Student: Which surface of the target does this nanobody cover? The target is ketohydroxyglutarate aldolase from Tsukamurella, possibly just one domain of it.

Target sequence: MTPVTVTLSCAHDALDSTVEAVRATGLRVDQVLRNLGVVTGEVDPTKIAALREVDGVGAVEPAQGFTTPSPDDTVQ

Starting nanobody: QVQLVESGGGLVQPGGSLRLSCAASGFTISDYTMAWFRQAPGKEREGVSWLLTKIDFTTYVDSVKDRFTISRHNANNTVYLQMNMLKPEDTAIYYCAAVSPRQEYVDGPYMEYWGQGTQVTVSS

Predicted starting complex, target first:
Amino acid sequence: MTPVTVTLSCAHDALDSTVEAVRATGLRVDQVLRNLGVVTGEVDPTKIAALREVDGVGAVEPAQGFTTPSPDDTVQ
Amino acid sequence: QVQLVESGGGLVQPGGSLRLSCAASGFTISDYTMAWFRQAPGKEREGVSWLLTKIDFTTYVDSVKDRFTISRHNANNTVYLQMNMLKPEDTAIYYCAAVSPRQEYVDGPYMEYWGQGTQVTVSS
């Protein structure tokens, strides 16, 4: 399995059903940030394309090498 | 006993910078999701930034993107919030919060531990 970040594009009242749809597609859900529509988890790499096709999913990005700027400290 | 202790708040002029610190004790910050929240006068407390565990992913509310940076220093067991280009609307009490990795949801109602808060005031 590979770590991914899923960005949701659905309306807020469809968020819970969209999370369940990505789970049913094969995402092992780790964390959900409902207010921002972000879901992190792990998935078989062969299923990443299927995740992207789920209604309400805006993006799926592999988590390795995905970072934000950290000017003062090391996160890794 | 878990404790979160914020520091670094204060009065700053618009366009200025502050760095908030959150010293954690009773747990290892790299094992937890760490977050910053804020509550402005007359408003509900809102999430500002998250450092999600497992993949070390950081994210921010849109209003602070490119201005605020969450980070951690594992040797000090401390989380930071670097706040740049501060605006009057950033005036609030800023809270450090934590939730264990067993909790799937990481929004405010699901946070397990809260600091006492530190006041940030941005005014000319």

Tutor: It covers the target's strand from V29 to L33, the helical R34 to L36, and nearby P3, R23 and T40, mostly using CDR2 and CDR3. Numbering is sequential along each chain, not an antibody scheme. All structures here are models, and the binding outcomes are predicted from them rather than measured.

Student: Does the first mutation, F57W, give the target a stronger partner than the starting nanobody?

Tutor: No, a roughly equivalent one is predicted. In CDR2, F57 only grazes the target's T5, V38 and T40, while the larger tryptophan rests against them. Binder L52 trades target Q31 for T40, and binder Q103 gains a backbone hydrogen bond to Q31. With no net benefit, the starting design remains the current lead.

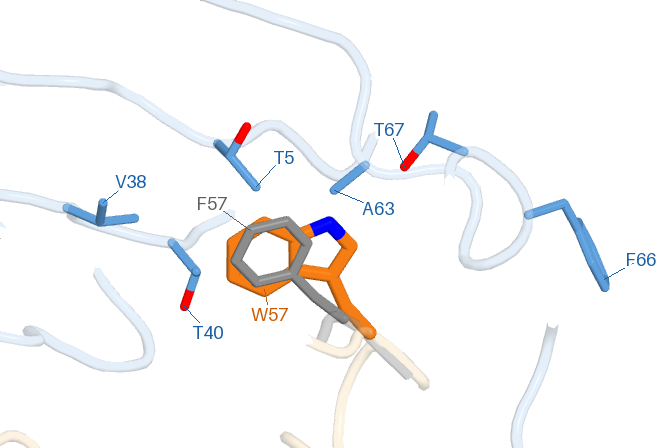
F57W near target T5, V38 and T40, with the old side chain gray, the new one orange and target residues blue. Only one of the repeated predictions is pictured each time, with dashes for its possible hydrogen bonds; only those that persist from model to model count as bonds in the text.

Student: In which direction does V106W push binding?

Tutor: Sharply downward, in the prediction. V106 in CDR3 sits against the target's Q31 and L33, and its backbone hydrogen-bonds to that of target V32. The variant has no reliable pose; tryptophan is probably too bulky for such a close pairing.

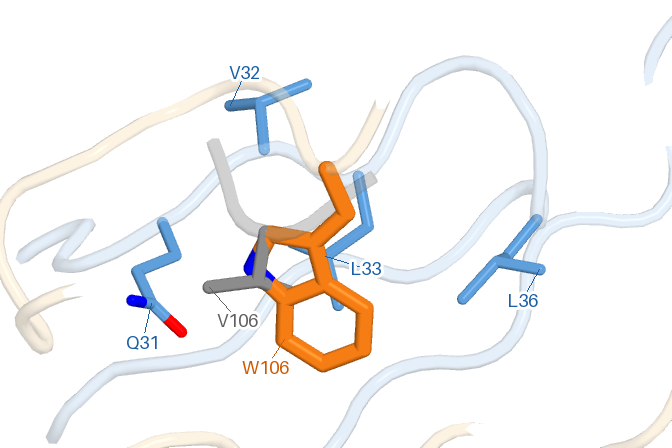
V106W with target Q31, V32, L33 and L36.

Student: Is D107E likely to gain or lose affinity?

Tutor: It is expected to lose affinity. D107 in CDR3 lies against the target's L33 and R34 and hydrogen-bonds to the backbone of R34 and N35. Glutamate keeps the charge, but its extra carbon may spoil that fit. Its own contacts are uncertain.

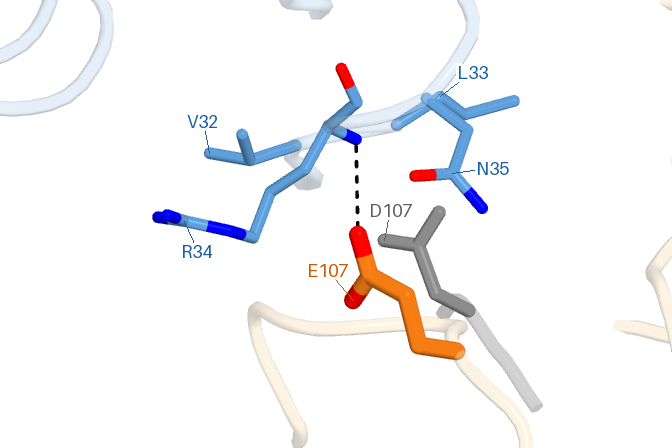
D107E with target L33, R34 and N35.

Student: Could you check whether T59S makes a stronger partner?

Tutor: It makes a weaker one, by prediction. T59 in CDR2 just brushes the target's L33 and L36, and the serine variant cannot be placed confidently. The missing methyl group may matter, but such light contacts hardly explain the loss.

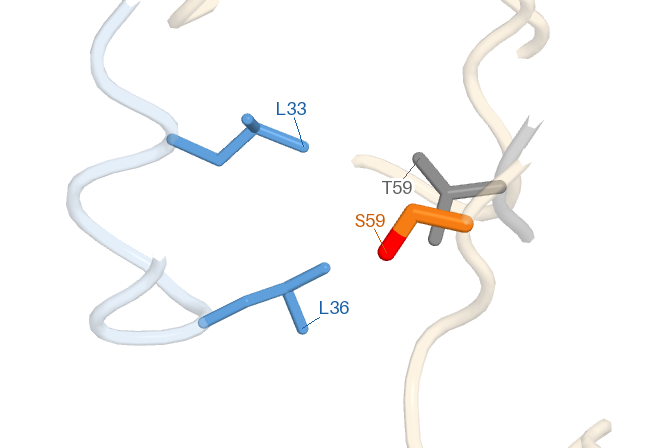
T59S with target L33 and L36.

Student: Which way does I55F move binding?

Tutor: Nowhere; predicted binding stays about level. I55 in CDR2 contacts the target's P3 and T40. Phenylalanine keeps P3 and exchanges T40 for E42 as the pose shifts. That looks like an even trade, and isoleucine stays.

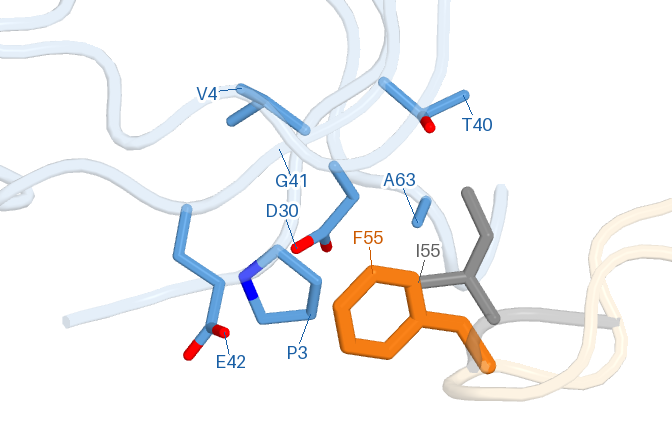
I55F with target P3, T40 and E42.

Student: How do you assess V106F for affinity?

Tutor: A large loss is predicted. Valine's fit against target Q31, V32 and L33 gives way to an uncertain pose. Both aromatic replacements fare badly, which suggests there is little room here.

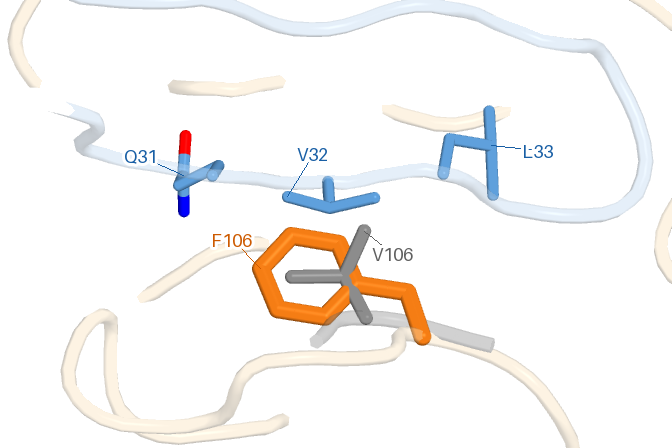
V106F laid onto the earlier design's pose, with target Q31, V32 and L33.

Student: Does T58A give the target a stronger partner than the current lead?

Tutor: No, the prediction is a weaker one. T58 in CDR2 has no steady contact with the target, and the variant has no dependable pose, so contacts don't explain this. Threonine might support the nanobody's local shape.

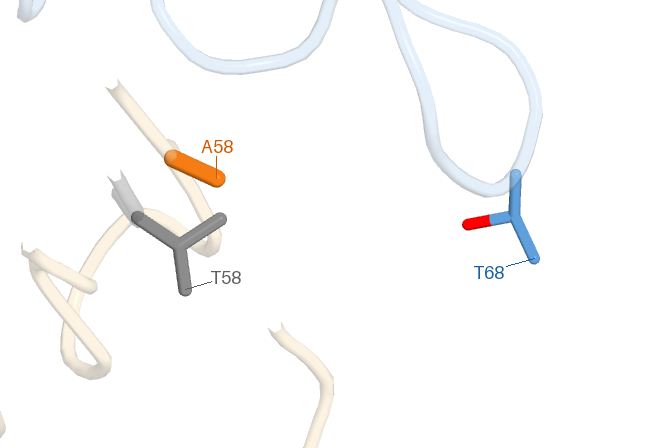
T58A with target T68.

Student: Where does D107I send binding?

Tutor: Far downward, as modelled, with no trustworthy pose. Isoleucine's side chain cannot make aspartate's hydrogen bonds to the backbone of target R34 and N35, which plausibly removes an anchor.

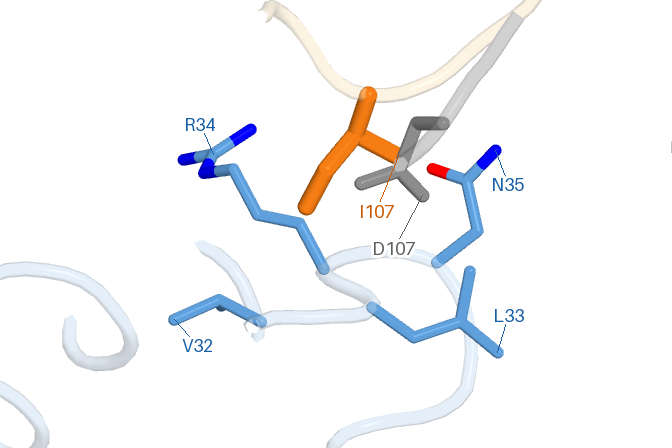
D107I laid onto the earlier design's pose, with target L33, R34 and N35.

Student: Should T33V gain or lose affinity?

Tutor: It is predicted to lose. T33 in CDR1 hydrogen-bonds to the target's Q31. Valine has nearly the same shape but no hydroxyl, so that bond is the likely cost, although the variant's placement is unclear. The starting design is still the current lead.

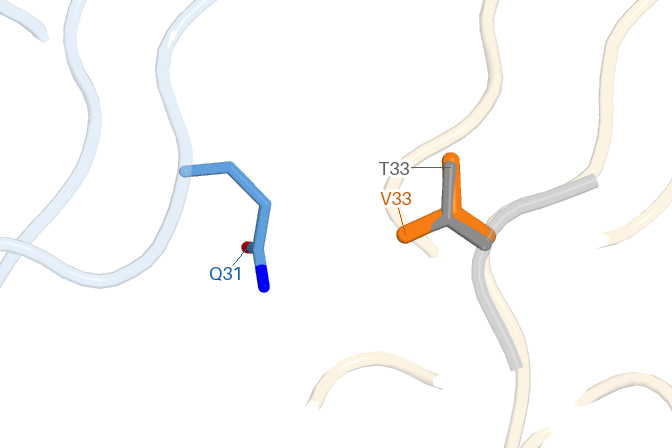
T33V with target Q31.

Student: Would P101N make a stronger partner?

Tutor: Yes, a stronger one is predicted. P101 in CDR3 makes no consistent target contact, whereas asparagine hydrogen-bonds to the target's Q31. Its amide can both donate and accept, which probably suits glutamine. The P101N variant becomes the current lead.

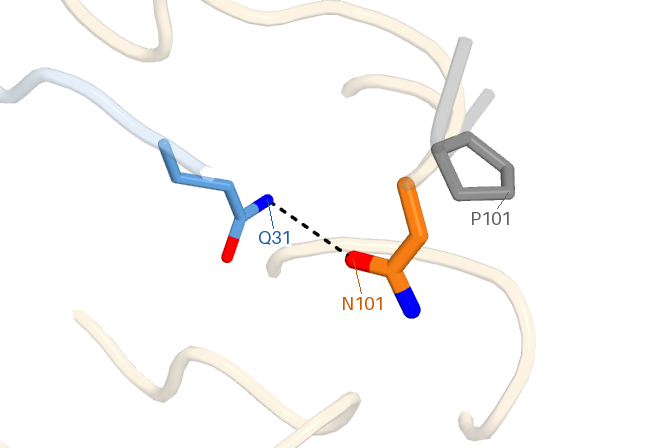
P101N with target Q31.

Student: In which direction does E104L push binding from there?

Tutor: Neither way; computed binding holds. E104 in CDR3 forms a salt bridge with the target's R23 and touches V29 and V32. Leucine loses R23 and V29 but keeps both the packing and the backbone hydrogen bond with V32. The backbone pairing may matter more than the charge. This mutation is not carried forward.

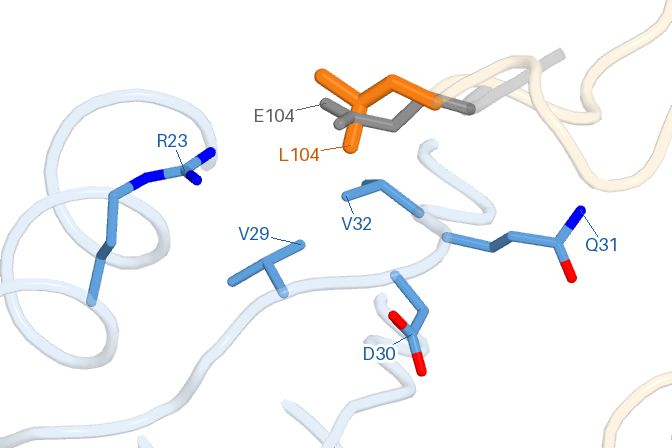
E104L with target R23, V29 and V32.

Student: Is a gain or a loss likely with D107Q?

Tutor: A large loss of predicted affinity. Glutamine is longer and neutral, and no convincing pose replaces aspartate's hold on the backbone of target R34 and N35. Since glutamate costs less than glutamine or isoleucine, both negative charge and short reach seem to count.

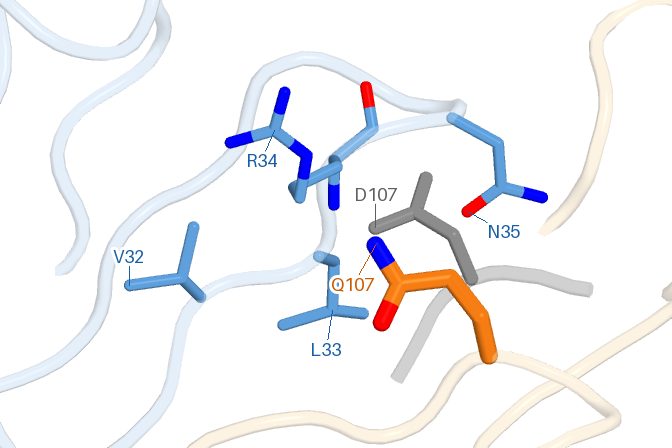
D107Q with target L33, R34 and N35.

Student: Can you check whether G108E gives the target a stronger partner?

Tutor: It does, according to the prediction. Neither glycine nor glutamate at this CDR3 position contacts the target steadily, so the contacts offer no explanation. Replacing glycine might stiffen the loop, but that is a guess. G108E joins P101N in the current lead.

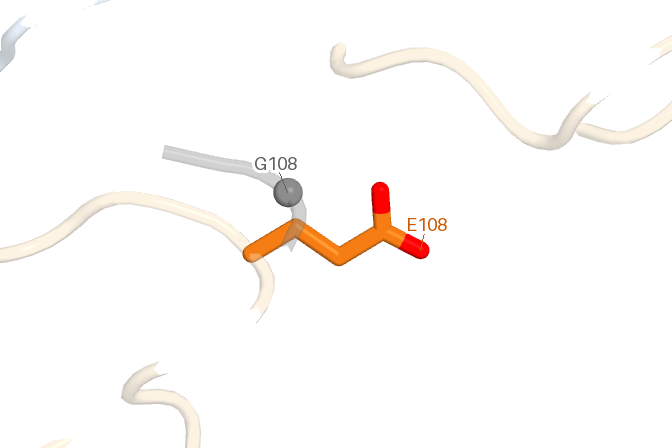
G108E, with no target residue close enough to be drawn.

Student: Which way does the step with Q103S take binding?

Tutor: Nowhere much, in the model. Both side chains at this CDR3 position only skim the target's D30 and Q31. The pose shifts and binder V106 loses its contact with Q31, at no evident cost. The current lead keeps glutamine.

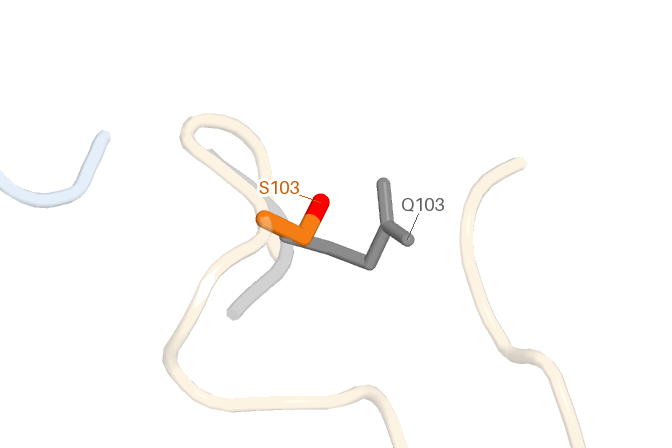
Q103S, with no target residue near enough to be shown.

Student: Assess L52K: is it likely to gain or lose affinity?

Tutor: It is expected to lose a great deal. In the current lead, L52 in CDR2 lightly touches the target's Q31 and T40. Lysine instead hydrogen-bonds to the backbone of target D30, and the pose moves. Binder K54 loses its packing and salt bridge with D30, and binder I55 leaves T40. New contacts, binder F57 on T40 and a hydrogen bond from binder Y105 to target D16, apparently don't compensate. A second positive charge near K54 may be the trouble.

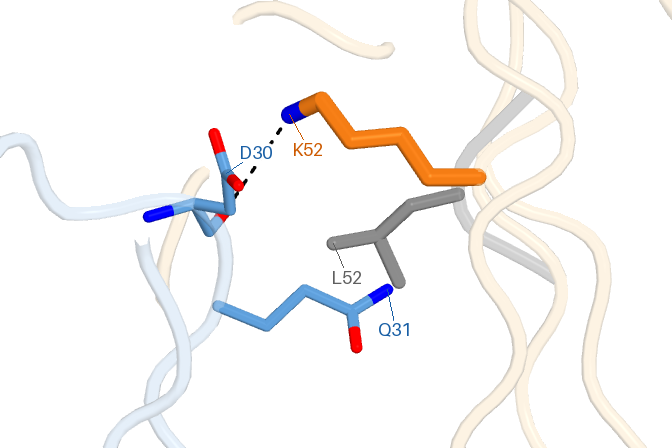
L52K with target D30 and Q31, the old binder laid onto the new pose.

Student: Does L52F make a stronger partner than the current lead?

Tutor: Yes, it is predicted to. Phenylalanine settles against the target's Q31 and T40, probably filling space that leucine leaves open. Binder S100 and Q103 gain backbone hydrogen bonds to Q31, while binder N101 loses its bond there and binder F57 loses contact with target V38. L52F is kept.

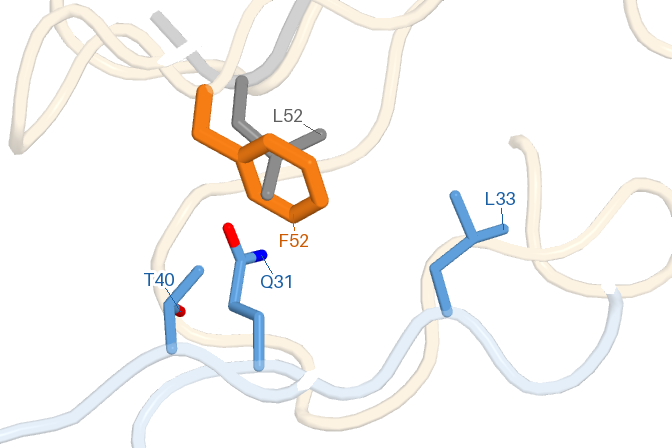
L52F with target Q31, L33 and T40.

Student: Which design is best overall?

Tutor: L52F/P101N/G108E, which is predicted to bind far better than the start and has a confidently modelled interface.

Final sequence: QVQLVESGGGLVQPGGSLRLSCAASGFTISDYTMAWFRQAPGKEREGVSWLFTKIDFTTYVDSVKDRFTISRHNANNTVYLQMNMLKPEDTAIYYCAAVSNRQEYVDEPYMEYWGQGTQVTVSS

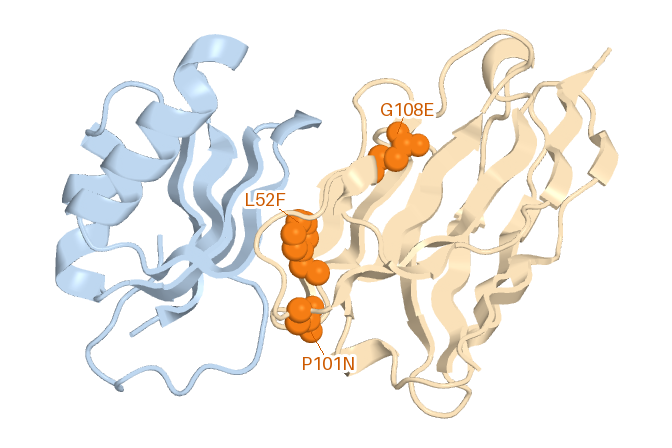
The whole final complex, with the target pale blue, the binder pale orange and the L52F/P101N/G108E side chains as orange spheres.

Student: So what does this target want from a binder?

Tutor: The predictions favor a CDR3 that pairs with the backbone of target V32 through binder positions 104 and 106, with a compact valine at 106. They favor aspartate at 107 for the backbone of target R34 and N35, and hydrogen-bond partners around target Q31, including binder T33. In CDR2, they favor phenylalanine at 52 against target Q31 and T40. Binder N101 and E108 also help when introduced, though the first's hydrogen bond does not persist and the second's benefit is unexplained. Binder W50, K54 and Y105 contribute contacts too, but no step tests them.

The changes to avoid in the binder are aromatics at 106, longer or uncharged residues at 107, lysine at 52, and T33V, T58A and T59S. Positions 55, 57, 103 and 104 each tolerate the one replacement tried, with no predicted gain.